# Mutating a minibinder against a bacterial DUF1653 protein

The target is a bacterial protein containing a DUF1653 domain, and the sequence used here may cover just one domain of it.

Target sequence: MKKLIHVSCTSAYKYPERPQYLLVRGKKYTVISVLAAAKIQTAKPPFNLIHSYRVELKNGRIAEIQYEEQKGEWYLLNAEDFDEE

Starting binder, 93 residues: SKKRYVLNFTLNVDDKEYEVTVKRDEYDDYFDTELYVNGKLIKHPKIPKKEKKVPFKYEDKGKKITFILDDKNKLKIEYDGKRILTLQLDEEN

This is the structural model for those sequences.
């Protein structure tokens, strides 16, 4: 189940920003590396560009996050792994 | 009647970039699937729908990328044997 979150990114000169940390229910999770990324073009109207990332967090957890350009929103795809709250 | 599913994406892993296109046509008893990496067709199999998952293997200078497509139009991507992403094919209409 995907969950709307906030993701802070570095400013990139001409390219998508790199995720730096996530805010999930008010708790901050620092990104230490981007393990993989995909840029996905949706197939039907309204067309959208989706940026998917698999990131390693400082606490050792893996987060799968997506940015949907048309909505300007970030989602956490594995939110159940963060349900300790 | 025929349904078509597609996925077009750029994959970034290990500081390398790959352009991937997946096209899957659905028939009554099977899928007809094409998968391209950087414009090169990897495989064009006709797969009975009872097959739970179908691998497509690509090798780039000794590095292995496996795309595993299941019967629910999910594409799992493995790099060096580790799952790195799961993506969903989109219905084209």
């Amino acid at each position: 189940m995907k969950k709307l979150i906030h993701v802070s990114c570095t400013s990139a000169y001409k390219y998508p920003e790199r995720p730096q940390y996530l805010l999930v229910r008010g708790k901050k999770y620092t990104v230490i590396s981007v393990l993989a990324a995909a840029k996905i073009q949706t197939a039907k109207p309204p067309f959208n560009l989706i940026h998917s990332y698999r990131v390693e967090l400082k606490n050792g957890r893996i987060a799968e996050i997506q940015y949907e350009e048309q909505k300007g929103e970030w989602y956490l795809l594995n939110a159940e792994d963060f349900d300790e709250e | 009647s025929k349904k078509r599913y597609v996925l077009n994406f750029t994959l970034n892993v290990d500081d390398k970039e790959y352009e991937v296109t997946v096209k899957r046509d659905e028939y009554d008893d099977y899928f007809d699937t094409e998968l391209y990496v950087n414009g090169k067709l990897i495989k064009h199999p006709k797969i009975p729908k009872k097959e739970k998952k179908v691998p497509f293997k690509y090798e780039d200078k000794g590095k292995k990328i496996t795309f595993i497509l299941d019967d629910k139009n999910k594409l799992k991507i493995e790099y060096d044997g580790k799952r790195i992403l799961t993506l969903q094919l989109d219905e084209e209409n």

The site is a stretch of target strands with an adjoining loop. The binder's first strand pairs with it through backbone hydrogen bonds: Asn8 to the target's Gln41, Thr10 to Lys39, and Asn12 to Ala37. From the binder's eighth strand, Ile84, Leu85 and Leu87 rest on the target's Ala36, Ala37, Ala38 and Ile40, while binder Asp90 reaches Ala43 in the target's loop.

All structures and effects on binding described here come from computer prediction, not laboratory measurement. Each round mutates the baseline, the best binder so far, and its mutations are carried forward only if they improve on it.

## Round 1: Leu85→Phe/Glu91→Trp

What happens when binder positions 85 and 91 both become aromatic?

Prediction: The calculation favors the pair, which becomes the baseline. In the eighth strand, Leu85 covers the target's Ala36, Ala37 and Ala38; phenylalanine keeps these and extends to Ser52, Tyr53 and Arg54. Alanines leave a low surface that plausibly suits a broad ring. In the loop, Trp91 makes a backbone hydrogen bond to the target's Lys44, which Glu91 only grazes. Binder Val6 loses its contact with Ala43.

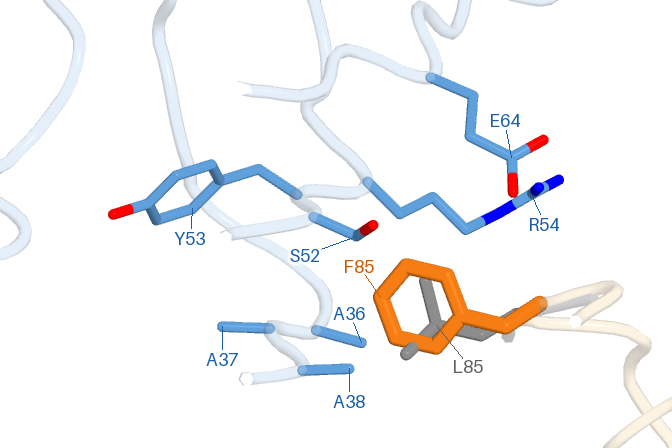
Leu85→Phe beside target Ala36 to Ala38 and Ser52 to Arg54, with the old side chain gray, the new one orange and target residues blue. These views use one predicted model apiece and draw its polar contacts as dashes; some don't hold up in repeat predictions, and the text doesn't count them.

## Round 2: Arg83→Val/Trp91→Glu

Suppose position 83 shrinks to valine and glutamate returns at 91?

Prediction: The calculation is essentially indifferent, so the baseline stays. Arg83 and Val83 both just brush the target's Arg54, and Glu91 gives up the hydrogen bond to Lys44. Unless the two mutations offset each other, this suggests that Phe85 supplies most of the earlier gain.

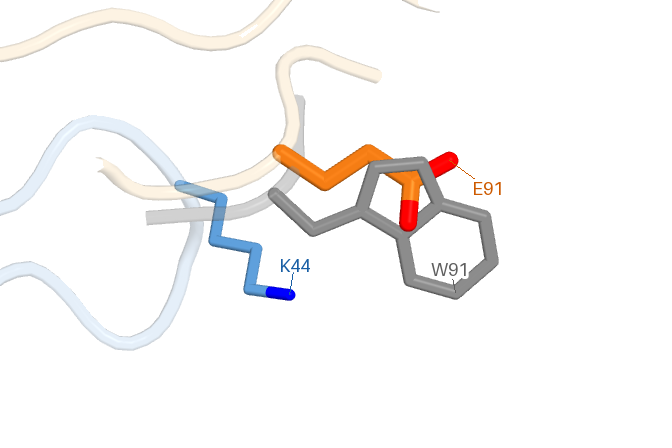
Trp91→Glu beside the target's Lys44.

## Round 3: Leu7→Phe/Phe85→Asp

How does the binder fare with a ring at 7 and an acid at 85?

Prediction: This variant is strongly disfavored. The model cannot place it reliably, so there are no new contacts to read. First-strand Leu7 only skims the target's Ile40, whereas Phe85 covers a wide patch. Putting a charge over those alanines, away from water, is a likely cost.

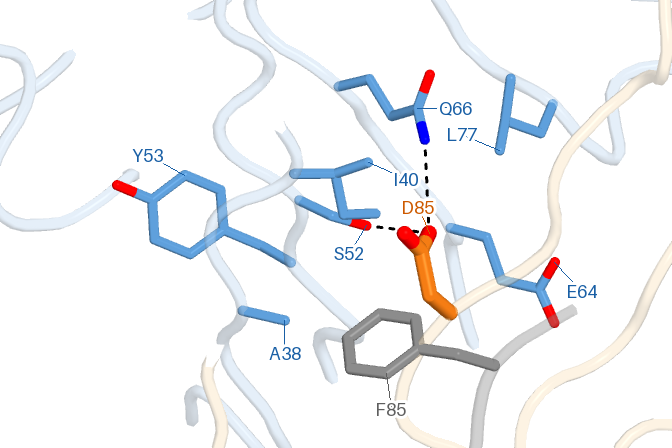
Phe85→Asp, with target residues including Ala38, Ser52 and Tyr53.

## Round 4: Asn8→Gln/Phe85→Leu

What if Asn8 lengthens to glutamine while 85 reverts to leucine?

Prediction: The calculation disfavors the combination. Gln8 keeps the backbone pairing with the target's Gln41, but Leu85 retreats to the alanines, leaving Ser52, Tyr53 and Arg54. Binder Ile84 also loses Arg54, and Asp90 loses Ala43. This fits a preference for the larger ring, though Gln8 may contribute.

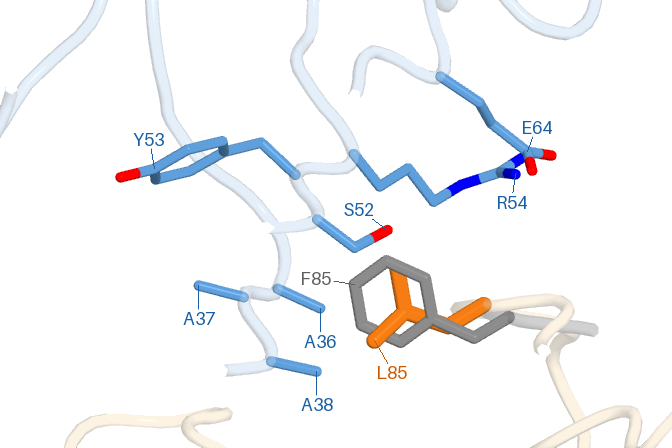
Phe85→Leu near the target's Ala36 to Ala38 and Ser52 to Arg54.

## Round 5: Ile84→Gln/Leu87→Phe

What follows from a polar residue at 84 and an aromatic one at 87?

Prediction: The pair is heavily disfavored, and the binder adopts a different pose. Ile84 lies against the target's Ala36 and Arg54, which glutamine hardly reaches. Phe87 spreads from Ile40 to Ala38, Ile50 and Ser52, but in the altered arrangement. Wider contact at one position does not guarantee a better design.

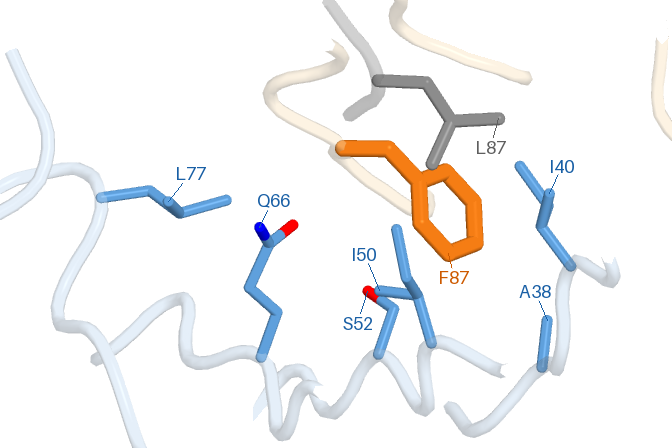
Leu87→Phe near target Ala38, Ile40, Ile50 and Ser52, with the old binder laid onto the new pose.

## Round 6: Leu7→Gln/Asn12→His

How do glutamine at 7 and histidine at 12 affect the first strand?

Prediction: They are disfavored by the calculation. Gln7 trades a faint touch on the target's Ile40 for a hydrogen bond to the Gln41 backbone. His12 keeps the pairing with Ala37 and adds packing on Ala37 and the target's Tyr15. Binder Ile84 loses Arg54, but the contacts do not clearly explain the decline.

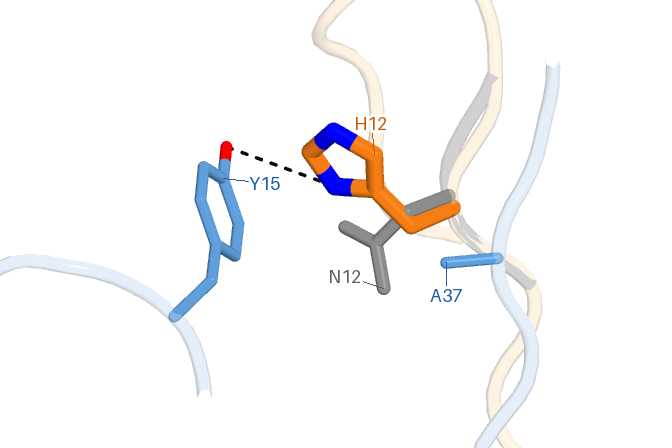
Asn12→His beside the target's Tyr15 and Ala37.

## Round 7: Phe85→Asp/Asp90→Tyr

What about aspartate at 85 together with tyrosine at 90?

Prediction: The calculation strongly disfavors this variant and finds no dependable pose. Besides removing the ring at 85, it replaces Asp90, which hydrogen-bonds to the backbone of the target's Ala43. Both Asp85 variants fare badly, which casts suspicion on that charge without isolating it.

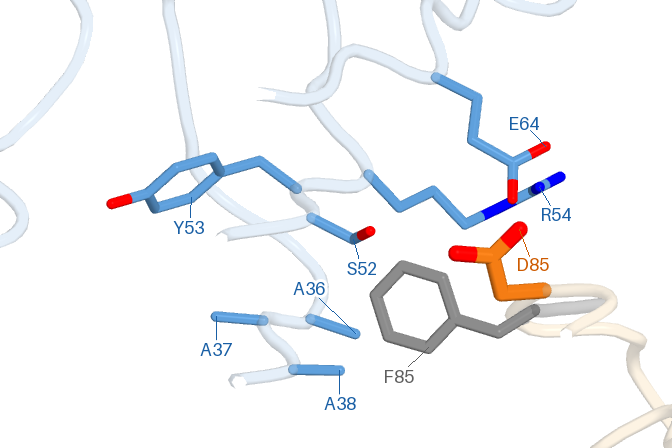
Phe85→Asp near target Ala36 to Ala38 and Ser52 to Arg54, with the variant laid onto the earlier design's pose.

## Round 8: Phe9→Trp/Asp90→Phe

How are bulkier side chains received at 9 and 90?

Prediction: They are sharply disfavored. No trustworthy complex emerges. Phe9 normally rests on the target's Ile40, and tryptophan may crowd the paired strands. A phenylalanine side chain at 90 cannot make aspartate's hydrogen bond to Ala43. Either could be responsible.

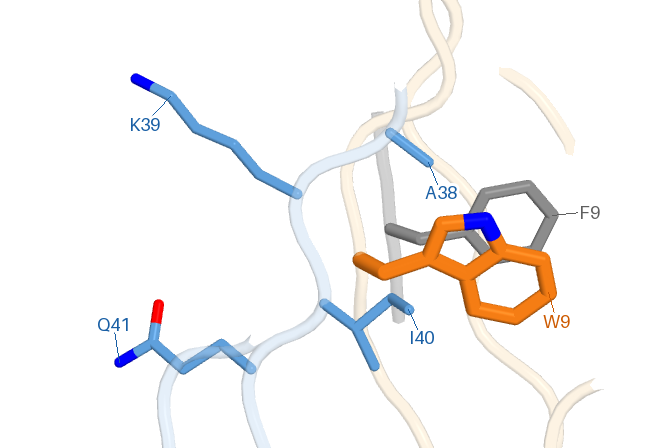
Phe9→Trp beside the target's Ala38, Lys39, Ile40 and Gln41.

## Round 9: Arg83→Tyr/Ile84→Leu

What do tyrosine at 83 and leucine at 84 do to the eighth strand?

Prediction: This pair is favored and joins the baseline. Tyr83 lies against the target's Arg54, which Arg83 hardly touches. An aromatic ring suits an arginine neighbor and brings no like charge. Removing the charge may not be enough, since the neutral Val83 variant brings no gain. Leu84 keeps Ala36 but releases Arg54, and its share of the benefit is unknown.

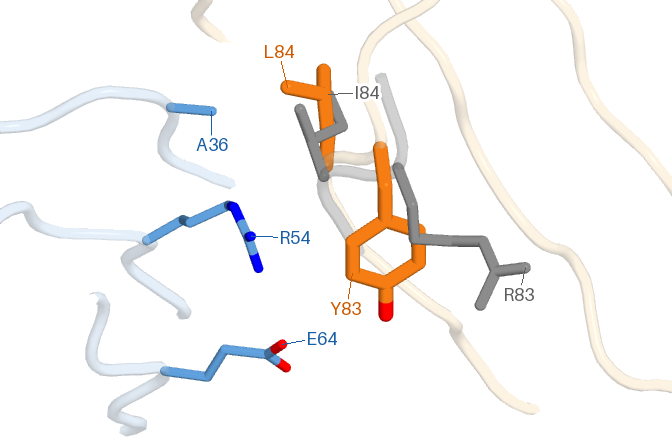
Arg83→Tyr and Ile84→Leu near the target's Ala36, Arg54 and Glu64.

## Round 10: Leu84→Asp/Phe85→Tyr

Suppose 84 becomes acidic and the ring at 85 gains a hydroxyl?

Prediction: The result is strongly disfavored, with no reliable placement of the binder. Leu84 and Phe85 both cover the target's Ala36, whose methyl group offers nothing to a carboxylate or hydroxyl. Burying polar groups is a plausible cause, though tyrosine cannot be judged separately.

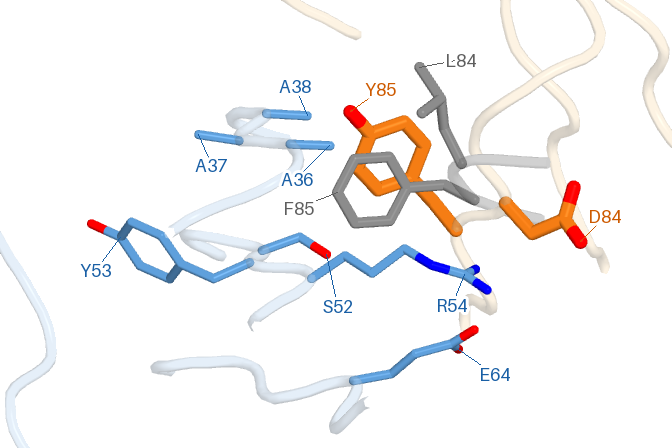
Leu84→Asp and Phe85→Tyr near the target's Ala36 to Ala38 and Arg54.

## Round 11: Asn8→Asp/Phe9→Ser

What happens with aspartate at 8 and a small serine at 9?

Prediction: The calculation disfavors them. Asp8 preserves the backbone pairing with the target's Gln41 and also leans against that residue. Ser9 still meets Ile40, but offers much less nonpolar surface than phenylalanine, which may account for the decline.

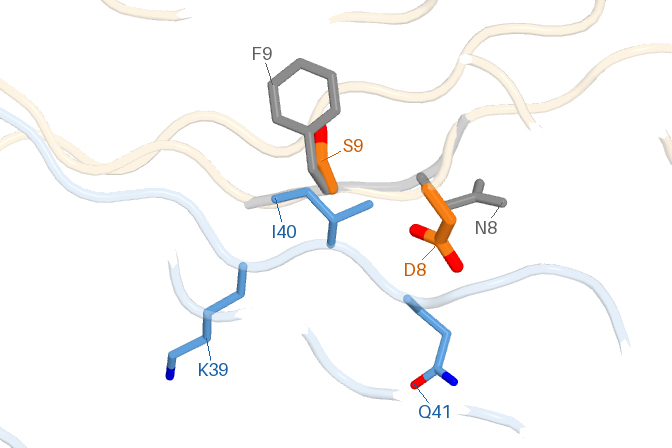
Asn8→Asp and Phe9→Ser beside the target's Lys39, Ile40 and Gln41.

## Round 12: Leu84→Gln/Asp90→Gln

How does glutamine serve at both 84 and 90?

Prediction: The double mutation is disfavored. Gln90 keeps the hydrogen bond to the target's Ala43 backbone while shifting its packing to Thr42, and binder Val6 regains Ala43. Gln84, however, replaces leucine's packing on Ala36 with glancing contacts to Leu35, Ala36 and Arg54. As in round 5, a polar residue seems ill suited there.

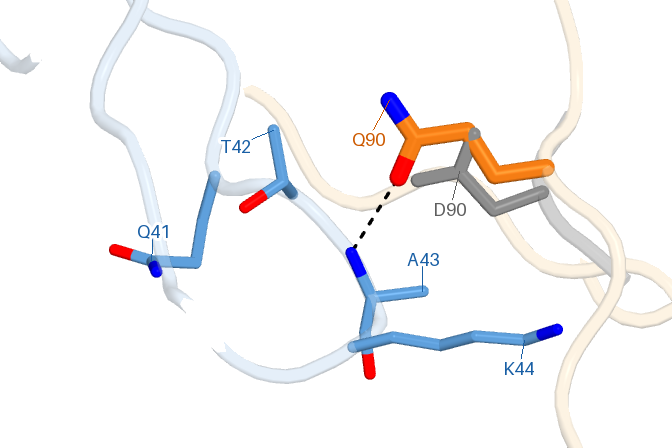
Asp90→Gln beside the target's Gln41, Thr42, Ala43 and Lys44.

## Round 13: Leu7→Met/Leu87→Arg

What if methionine takes position 7 and arginine takes 87?

Prediction: The calculation heavily disfavors the pair, and the pose becomes uncertain. Leu7 is marginal to the interface, while Leu87 sits on the target's Ile40. A charge against that hydrocarbon is the likelier problem, although Met7 could disturb the binder itself.

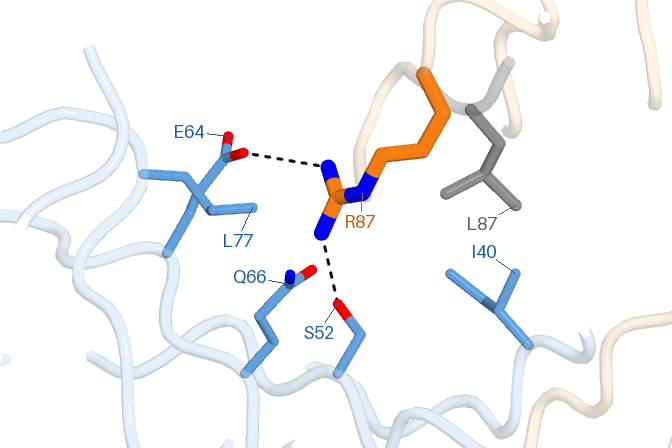
Leu87→Arg near the target's Ile40, Ser52, Glu64 and Gln66.

## Round 14: Leu87→Phe/Glu92→Val

How does phenylalanine at 87 fare alongside valine at 92?

Prediction: Both enter the baseline, as the pair is favored by the calculation. Phe87 keeps the target's Ile40 and adds Ala38 and Ser52, extending the aromatic cover beside Phe85. In the loop, Glu92 has no lasting contact, whereas Val92 settles on Ala43, as does binder Val6. Phe87 also appears in round 5, so that setback may reflect Gln84 or the different surrounding residues.

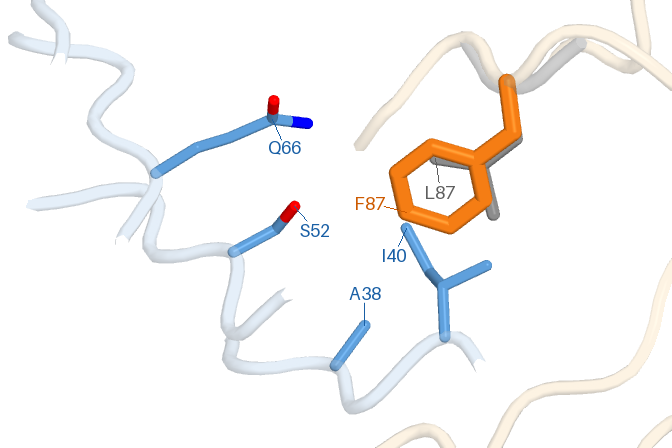
Leu87→Phe near the target's Ala38, Ile40, Ser52 and Gln66.

## Round 15: Leu7→Asn/Phe9→Arg

What comes of asparagine at 7 and arginine at 9?

Prediction: They are strongly disfavored. Asn7 loses steady contact with the target, and Arg9 puts a charged residue on the target's Ile40. Binder Asn8 no longer pairs with Gln41, Val6 leaves Ala43, and Phe87 leaves Ser52. Nonpolar side chains here may help keep the strand seated.

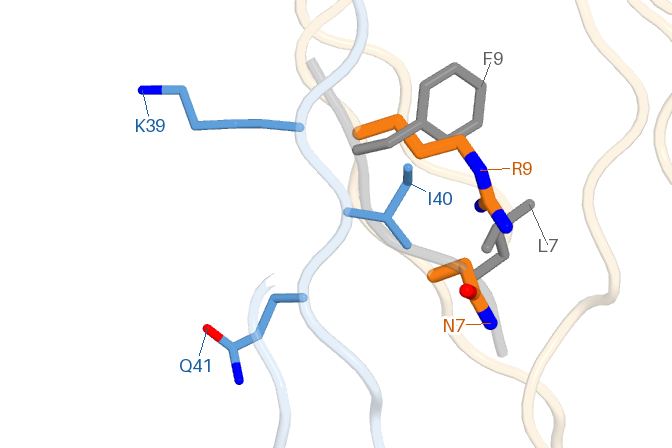
Leu7→Asn and Phe9→Arg beside the target's Lys39, Ile40 and Gln41.

## Round 16: Leu7→Val/Asp90→Asn

What about two conservative swaps, valine at 7 and asparagine at 90?

Prediction: The calculation disfavors them. Val7 grazes the target's Ile40 just as leucine does, but Asn90 loses the hydrogen bond to Ala43 and most of the contact. Binder Tyr83 also loses a backbone hydrogen bond to Arg54, and Phe87 loses Ser52. Neutral charge alone does not explain the broken bond at 90, since Gln90 keeps it.

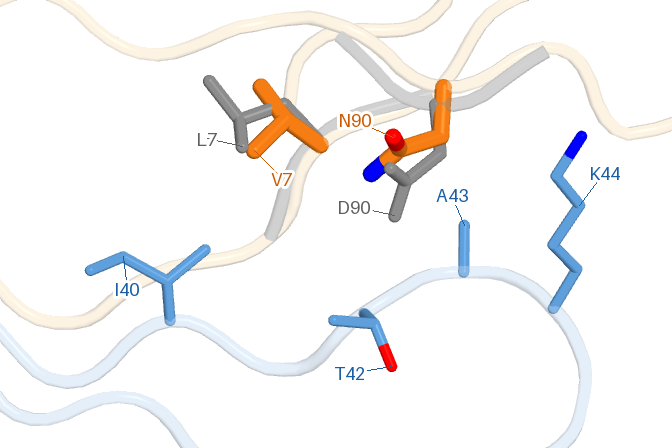
Leu7→Val and Asp90→Asn near the target's Ile40, Thr42, Ala43 and Lys44.

## Round 17: Asn12→Asp/Leu84→Pro

How does the binder respond to aspartate at 12 and proline at 84?

Prediction: This combination is severely disfavored. Asp12 retains its contacts with the target's Ala37, and Pro84 still meets Ala36. The losses fall next door, where binder Tyr83 and Phe85 both release Arg54. Proline lacks a backbone NH and may distort the strand that presents those rings.

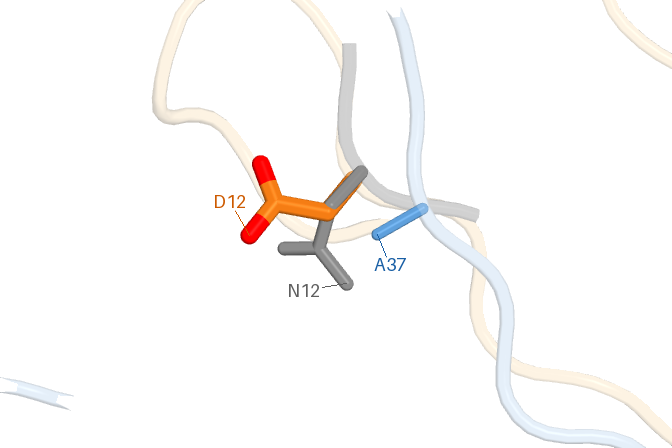
Asn12→Asp beside the target's Ala37.

## Round 18: Phe9→Arg/Tyr83→Phe

Suppose arginine occupies 9 while position 83 loses its hydroxyl?

Prediction: The calculation strongly disfavors the variant and gives no credible pose. In the baseline, Phe9 covers the target's Ile40 and Tyr83 engages Arg54. Arg9 is shared with the poor result of round 15, making it the stronger suspect, so little can be concluded about the hydroxyl.

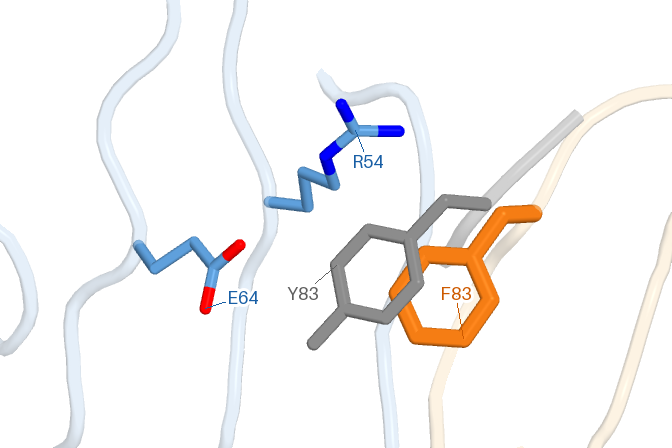
Tyr83→Phe near the target's Arg54 and Glu64.

## What this target wants from a binder

The best design comes from round 14 and carries Arg83→Tyr/Ile84→Leu/Leu85→Phe/Leu87→Phe/Glu91→Trp/Glu92→Val. The calculation favors it over the start by a wide margin and models its interface confidently.

Final binder: SKKRYVLNFTLNVDDKEYEVTVKRDEYDDYFDTELYVNGKLIKHPKIPKKEKKVPFKYEDKGKKITFILDDKNKLKIEYDGKYLFTFQLDWVN

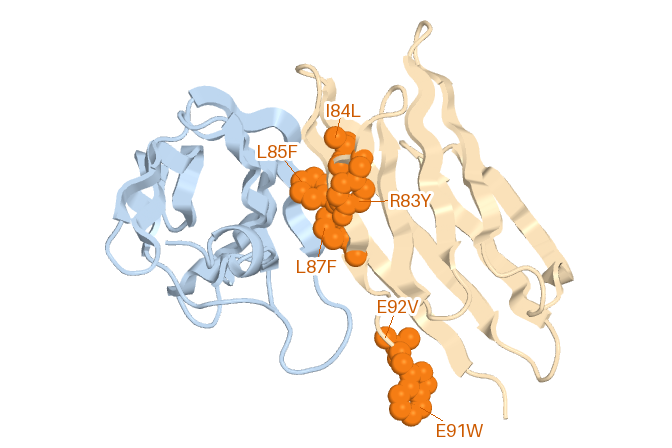
The final complex, with the target pale blue, the binder pale orange and the side chains that differ from the start as orange spheres.

The predictions favor a binder whose backbone at 8, 10 and 12 pairs with the target's Gln41, Lys39 and Ala37, with nonpolar side chains covering the adjacent surface. Phenylalanine at 85, spanning the target's alanines and Ser52 to Arg54, has the best support. Phenylalanines at 9 and 87 cover Ile40, an aliphatic residue at 84 meets Ala36, and Tyr83 lies against Arg54. At the target's loop, the favored design holds Ala43 with a hydrogen bond from Asp90 and packing from Val6 and Val92. Trp91 appears dispensable.

The predictions argue against charged or polar replacements at 9, 84, 85 and 87, tryptophan at 9, proline at 84, and aromatic rings at 90. Every variant that replaces Leu7 is also disfavored, despite its slight target contact. Because all the mutations come in pairs, each of these single-position preferences remains an inference.